Designing a minibinder against an ArsR/SmtB family regulator

The starting design is a 70-residue, three-helix minibinder set against a Hymenobacter transcription factor of the ArsR/SmtB metalloregulator family.

Target sequence: MDALLAAKSASALSDRYRLNIVLALSQQESMPFADVQQLTGLSQPCVSHHLKILTDSGLVRTRKCGRCLSLTLNREAMGQFASFLVNLR

Starting binder sequence: MSEEEAKEEVKRIIKERGPYIIAVVVYVLGGDEEEFLDFLKEFRENGLIDEEFEEEELKEAKEIIEEVKQ

Modelled complex:
């Protein structure tokens, strides 16, 4: 993971709502957008804002399934971020 | 932004929010509380996380992880 992407990943994880979204995704294979709204209690525009940050970092992927938007965790990206952190020292 | 500037940005964020980020990273990758505490200790020894971070911040990070299990 290059340093620019790592900075995006660190920033993406520096928010309480985004941390909760990532944690929820770690416990299931995928999560629909509506469940993110219920999890966070945030409006649709606020959820969309947070998801854009997560997807721009590469930590979360989105997929359309019919009329639904579904989210999954990119565990490979998370592992690369962890390796970057170990090598910071 | 250069590689050096990006690395410094990551260090700044970790210094400010490190316990939460470390907890998420560890548990997403299948680690446990022991691995979380070991990782955190290493970062403190290398100056990447303040030695004075409050116990309440550590407690909140652990509670966030425990909320996922419910």
């Amino acid at each position: 993971m290059d340093a620019l992407l790592a900075a995006k990943s660190a920033s993406a994880l520096s928010d309480r709502y985004r941390l909760n979204i990532v944690l929820a995704l770690s416990q299931q294979e995928s999560m629909p957008f509506a469940d993110v709204q219920q999890l966070t209690g945030l409006s649709q525009p606020c959820v969309s804002h947070h998801l854009k940050i997560l997807t721009d970092s590469g930590l979360v992927r989105t997929r359309k399934c019919g009329r639904c938007l579904s989210l999954t965790l990119n565990r490979e990206a998370m592992g690369q971020f962890a390796s970057f952190l170990v090598n910071l020292r | 932004m250069s590689e050096e500037e990006a690395k410094e940005e990551v260090k700044r964020i970790i210094k400010e929010r490190g316990p939460y980020i470390i907890a998420v990273v560890v548990y997403v990758l299948g680690g446990d509380e022991e691995e979380f505490l070991d990782f955190l200790k290493e970062f403190r020894e290398n100056g990447l996380i303040d030695e004075e971070f409050e116990e309440e911040e550590l407690k909140e990070a652990k509670e966030i992880i425990e909320e996922v299990k419910q």

The binder's first helix lies along a largely nonpolar surface that includes target Ala10, Leu13, Phe81 and Leu88. Its second helix reaches target Leu85, Val86 and Arg89, and its third rests on target Leu23. All structures and binding effects here are computed predictions, not laboratory measurements.

Each candidate is made from the best design so far and compared with it. Edited positions always belong to the binder.

1. Ile13 in the first helix touches target Ala10 and Ser11, and Glu42 in the second forms a salt bridge with target Arg89. Does changing isoleucine 13 to methionine and glutamate 42 to asparagine make a better binder? Prediction: No, a worse one. Met13 keeps the same partners, but neutral Asn42 cannot replace the charge pairing, which is the likelier cost.

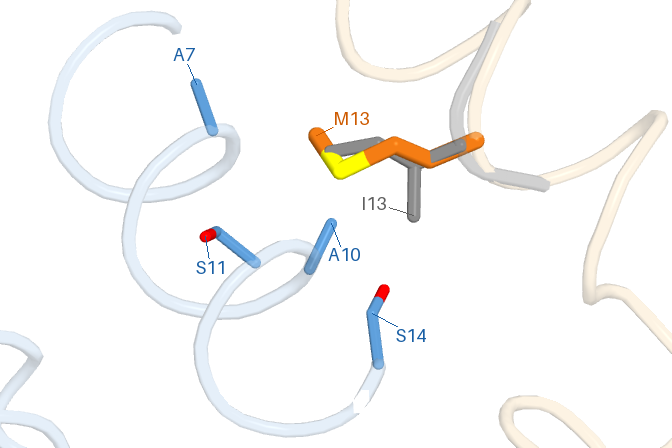
Isoleucine 13 to methionine near target Ala10 and Ser11, with the old side chain gray, the new one orange and target residues blue. These views use one predicted model apiece and draw its polar contacts as dashes; the text counts only contacts that most of the models share.

2. Val28 in the first helix touches target Leu73 and Met78, and its backbone hydrogen-bonds to target Arg75. Val68 in the third meets target Leu23 and Gln27. Do valine 28 to glutamine and valine 68 to leucine help or harm binding? Prediction: They harm it. Leu68 keeps its partners, while Gln28 retains only Met78. A polar amide probably suits this greasy patch poorly.

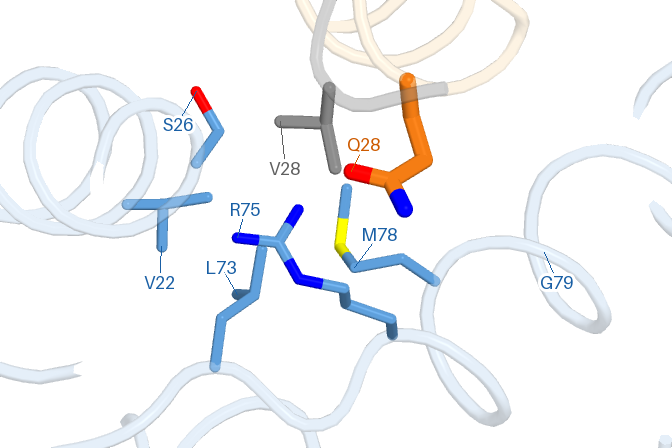
Valine 28 to glutamine near target Leu73, Arg75 and Met78.

3. In the first helix, Ala6 touches target Ala3 and Leu4, and Lys11 touches target Leu88. Do alanine 6 to tryptophan and lysine 11 to tryptophan weaken the interaction? Prediction: Yes, they weaken it. The rings add target Ala7 and Arg89, but binder Met1 and Val10 lose contacts. The extra bulk may disturb how the helix sits.

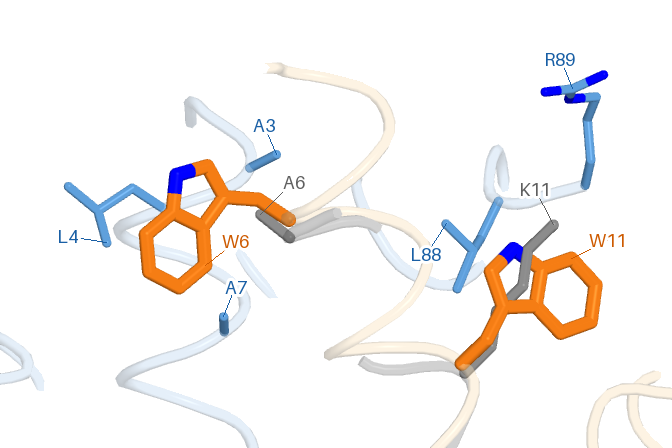
Alanine 6 to tryptophan and lysine 11 to tryptophan near target Ala3, Leu4, Leu88 and Arg89.

4. Ala6 faces target Ala3 and Leu4, and Leu48, in a loop, lies against target Leu88 and Arg89. Is the candidate with alanine 6 to phenylalanine and leucine 48 to arginine the better binder? Prediction: No, far worse. No reliable bound arrangement emerges, so contacts cannot explain the result. Crowding at position 6 and repulsion from Arg89 are both possible.

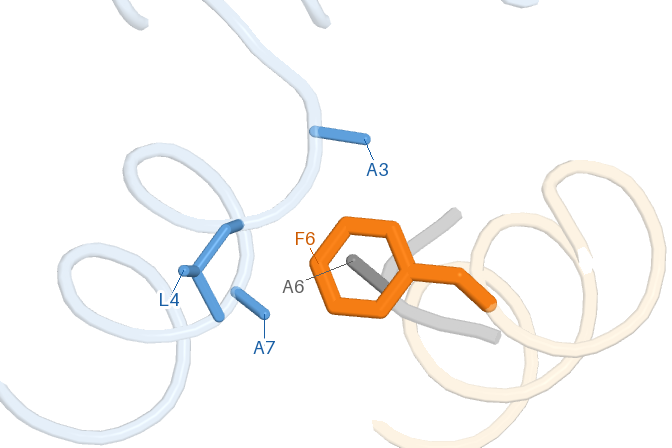
Alanine 6 to phenylalanine near target Ala3, Leu4 and Ala7.

5. Leu29 in the first helix covers target Met78 and Gly79, while Leu48 meets target Leu88 and Arg89. Is binding helped or harmed by leucine 29 to serine and leucine 48 to serine? Prediction: Harmed. Ser29 only grazes target Ala82, and Ser48 has no lasting partner. Small polar side chains probably leave the nonpolar surface uncovered.

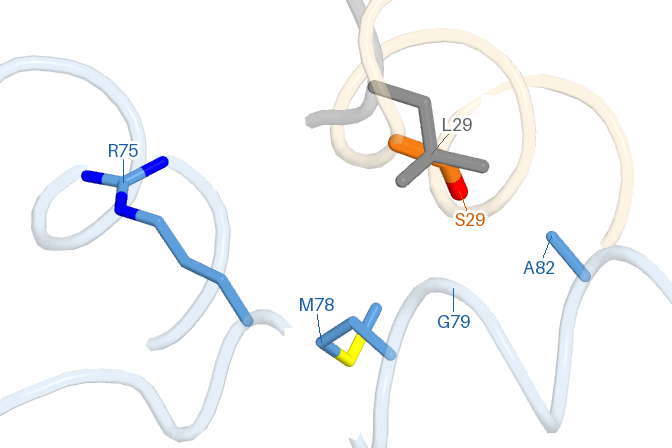
Leucine 29 to serine near target Met78, Gly79 and Ala82.

6. In the first helix, Val24 touches target Leu19 and Leu23, and Val25 touches target Met78, Phe81 and Ala82. Do valine 24 to alanine and valine 25 to aspartate loosen the interaction? Prediction: No, it tightens greatly, and both edits are carried forward. Ala24 meets target Leu13, Asp25 meets target Ala82 and Leu85, and binder Tyr20 gains target Ser14, Asp15 and Arg16. Aspartate is an unlikely fit for nonpolar neighbours, so the smaller residue at 24 may be letting the helix settle, though neither edit is tested alone.

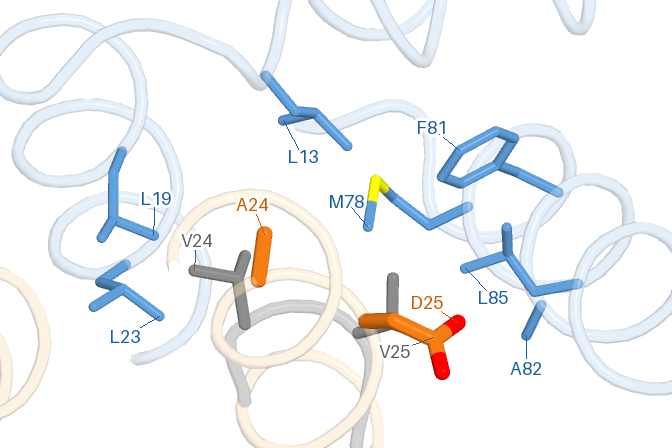
Valine 24 to alanine and valine 25 to aspartate near target Leu13, Leu19, Phe81 and Ala82.

7. Tyr20 in the first helix spans target Ser14, Asp15, Arg16 and Leu19. Tyr27 brushes target Leu23 and Ser26, and Glu56 in the third helix has no regular partner. Do tyrosine 20 to aspartate, tyrosine 27 to phenylalanine and glutamate 56 to arginine give a better binder? Prediction: No, a worse one. Asp20 forms a salt bridge with Arg16, Phe27 skims Leu23, and Arg56 stays clear. The charge pair seems a poor trade for the ring's broad coverage.

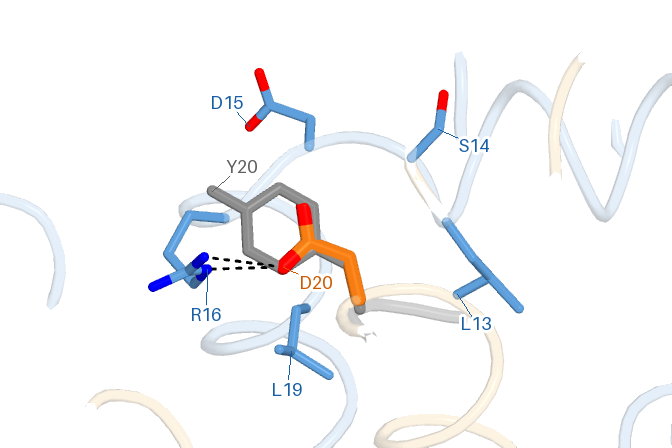
Tyrosine 20 to aspartate near target Ser14, Asp15, Arg16 and Leu19.

8. Ala24 touches target Leu13, and Asn46 in the second helix just reaches target Arg89. Do alanine 24 to tryptophan and asparagine 46 to tryptophan help or harm? Prediction: They harm binding severely. Trp24 adds target Val22, Met78 and Phe81, and Trp46 rests on Arg89, yet binder Tyr20 loses target Asp15 and Arg16. A large ring at 24 may prop the helix away from its neighbours' partners.

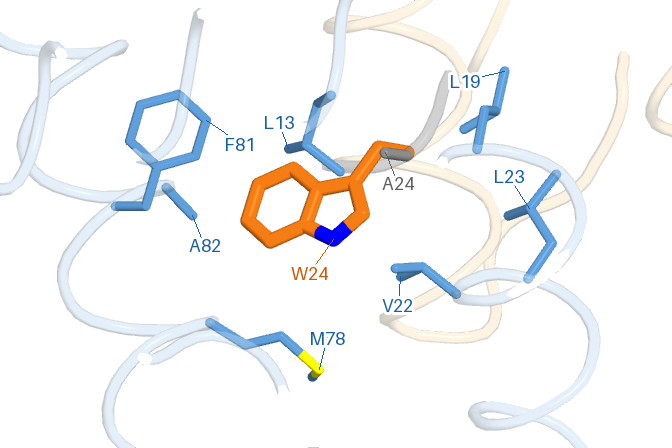
Alanine 24 to tryptophan near target Leu13, Val22, Met78 and Phe81.

9. Ala6 touches target Ala3, Asp25 touches target Ala82 and Leu85, and Val68 touches target Leu23 and Gln27. Do alanine 6 to leucine, aspartate 25 to valine and valine 68 to alanine weaken binding? Prediction: No, binding tightens, and all three edits are kept. Leu6 adds target Leu4, Val25 meets target Phe81 and Ala82, and Ala68 keeps Leu23. Binder Leu29 also regains target Met78 and Gly79. Better nonpolar matching is a plausible reason, but the credit cannot be divided.

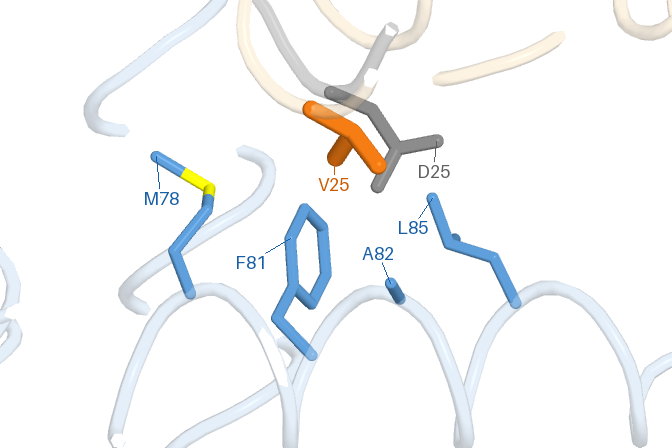
Aspartate 25 to valine near target Met78, Phe81, Ala82 and Leu85.

10. In the first helix, Arg17 lies against target Ser14 and Ala24 against target Leu13. Is the candidate with arginine 17 to lysine and alanine 24 to valine the better binder? Prediction: No, far worse. Lys17 still reaches Ser14, but Val24 switches to target Leu19, Val22 and Leu23, and binder Tyr20 loses target Ser14 and Asp15. This again suggests little room at 24, although the lysine may contribute.

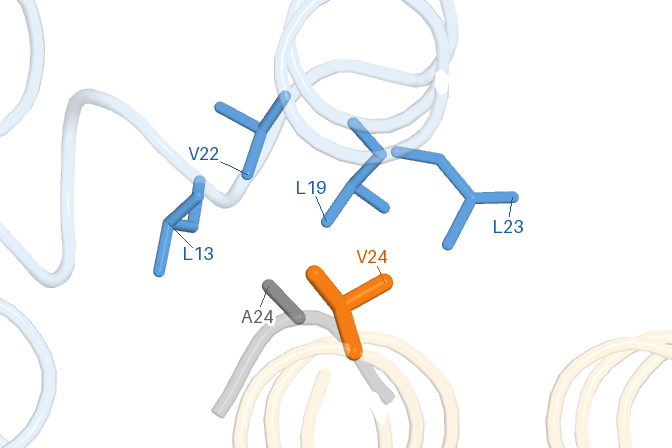
Alanine 24 to valine near target Leu13, Leu19, Val22 and Leu23.

11. Asn46 touches target Arg89, while Phe53 in the third helix makes no consistent target contact. Do asparagine 46 to alanine and phenylalanine 53 to asparagine help or harm binding? Prediction: They help, and both are carried forward. Neither new residue holds a target contact, but binder Glu67 gains a salt bridge with target Arg16. The effect may be indirect, as local contacts do not explain it.

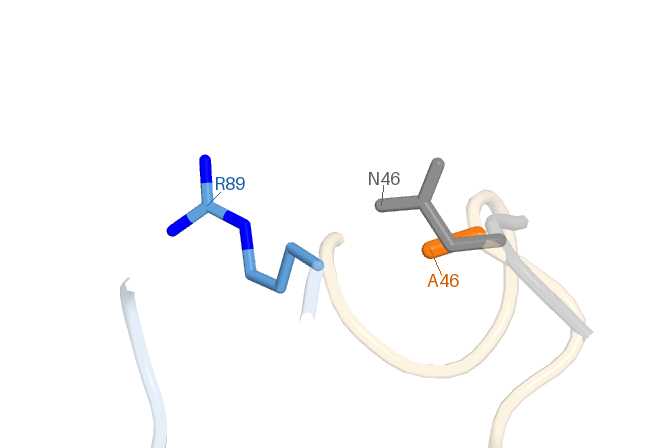
Asparagine 46 to alanine near target Arg89.

12. Leu6 covers target Ala3 and Leu4. Val28 touches target Ser26, Leu73 and Met78, with a backbone hydrogen bond to target Arg75. Do leucine 6 to alanine and valine 28 to phenylalanine weaken the interaction? Prediction: Yes, greatly. Ala6 loses Leu4. Phe28 lies against target Leu73, Arg75, Met78 and Gly79 without the hydrogen bond, and binder Val25 and Leu29 lose Met78. The ring may be displacing its neighbours.

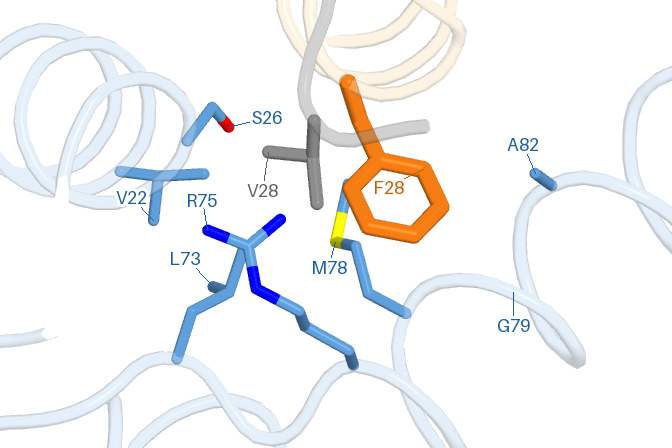
Valine 28 to phenylalanine near target Leu73, Arg75, Met78 and Gly79.

13. Tyr20 covers target Ser14, Asp15, Arg16 and Leu19, and Tyr27 touches target Leu23. With Glu56 left alone, do tyrosine 20 to aspartate and tyrosine 27 to phenylalanine make a better binder? Prediction: No, a worse one. Phe27 keeps Leu23. Asp20 pairs with Arg16 and touches Leu19, but gives up Ser14 and Asp15, while binder Arg17 comes close to the like-charged Arg16. Losing the ring at 20 again seems the likelier cost.

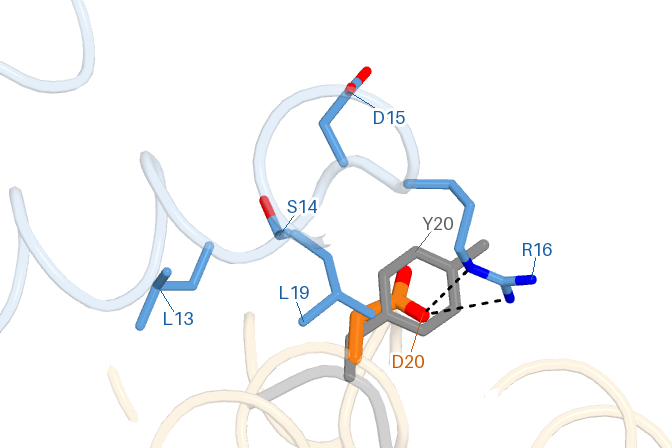
Tyrosine 20 to aspartate near target Ser14, Asp15, Arg16 and Leu19.

14. Leu6 touches target Ala3 and Leu4, and Val10 sits among target Ala6, Ala7, Phe84 and Leu88. Ile64 in the third helix meets target Arg16, Leu19 and Asn20. Do leucine 6 to tryptophan, valine 10 to tyrosine and isoleucine 64 to tyrosine help or harm? Prediction: They harm binding badly. The model finds no dependable placement for the binder. The rings may overfill these sites, but there are no contacts to confirm it.

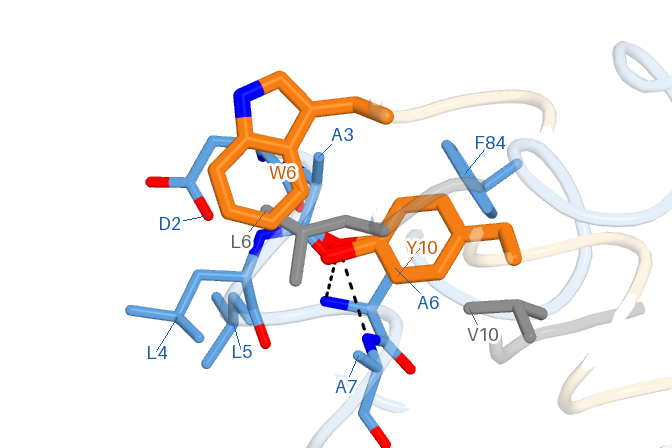
Leucine 6 to tryptophan and valine 10 to tyrosine near target Ala3, Leu4, Ala7 and Phe84.

15. Val10 touches target Ala6, Ala7, Phe84 and Leu88, and Val25 touches target Met78, Phe81 and Ala82. Do valine 10 to leucine and valine 25 to isoleucine weaken binding? Prediction: No, it is essentially unaffected, and the best design so far stays. Leu10 trades Ala7 for target Leu85, and Ile25 keeps the same partners. Both sites appear to tolerate slightly larger aliphatic side chains.

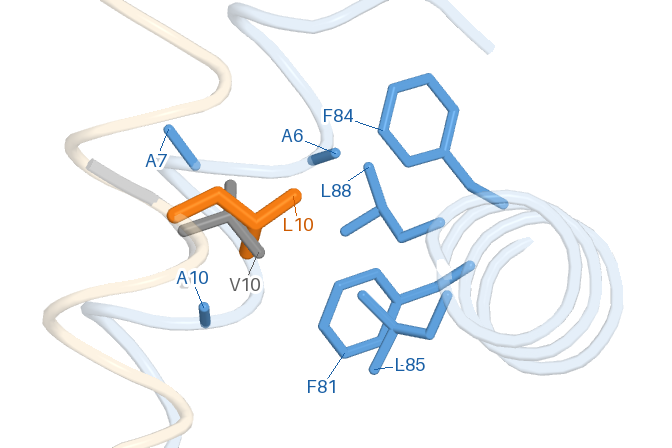
Valine 10 to leucine near target Ala6, Phe84, Leu85 and Leu88.

16. Phe39 in the second helix rests on target Val86, and Ile65 in the third on target Leu23. Is the candidate with phenylalanine 39 to asparagine and isoleucine 65 to glutamate the better binder? Prediction: No, far worse. Both new residues fall out of contact, and binder Arg17 loses its hydrogen bond to target Ser14. Polar replacements probably remove support from the flanking helices and may unsettle the binder's core.

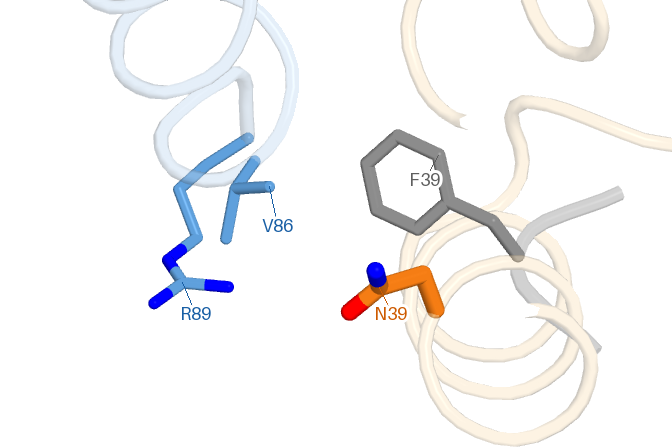
Phenylalanine 39 to asparagine near target Val86 and Arg89.

17. Glu3 in the first helix grazes target Ala3, and Arg17 hydrogen-bonds to the backbone of target Ser14. Phe43 in the second helix touches target Leu85 and Arg89. Is binding helped or harmed by glutamate 3 to aspartate, arginine 17 to methionine and phenylalanine 43 to alanine? Prediction: Harmed, by a wide margin. The binder shifts position. Asp3 touches Ala3, Met17 meets target Leu13 and Ser14 without the hydrogen bond, and Ala43 loses contact. The missing bond and missing ring could both matter.

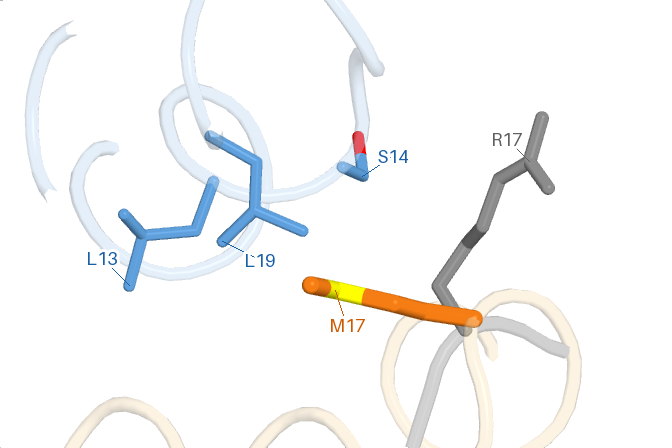
Arginine 17 to methionine near target Leu13, Ser14 and Leu19.

The best design overall is candidate 11, predicted to bind far better than the start, with a confidently modelled interface. It carries alanine 6 to leucine, valine 24 to alanine, asparagine 46 to alanine, phenylalanine 53 to asparagine and valine 68 to alanine. Position 25 is back to valine.

Final binder sequence: MSEEELKEEVKRIIKERGPYIIAAVVYVLGGDEEEFLDFLKEFREAGLIDEENEEEELKEAKEIIEEAKQ

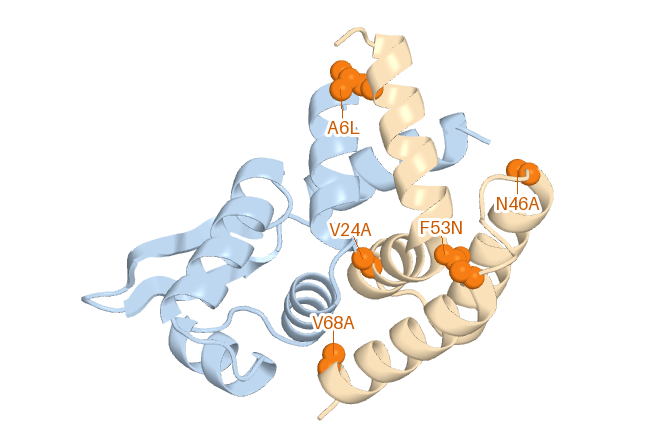
The final complex, with the target pale blue, the binder pale orange and side chains that differ from the start as orange spheres.

What does this target want from a binder? Edits always come in groups here, so each preference is an inference. The predictions favor a first helix with modest aliphatic side chains: Leu6 on target Ala3 and Leu4, valine or leucine at 10 by target Phe84, valine or isoleucine at 25 by target Phe81, and Val28 and Leu29 around target Met78. They favor a small Ala24 against target Leu13, with Tyr20 spread over target Ser14 to Arg16 and Arg17 bonded to the Ser14 backbone.

On the flanks, they favor nonpolar Phe39, Phe43 and Leu48 near target Leu85 to Arg89, and Ile64 and Ile65 near target Leu19 and Leu23. Binder Glu42 and Glu67 pair with target Arg89 and Arg16, and alanine suffices at 46 and 68. The predictions disfavor aromatic rings at 6, 10, 24 and 28, even valine at 24, aspartate at 20, and polar replacements at 28, 29, 39, 48 and 65.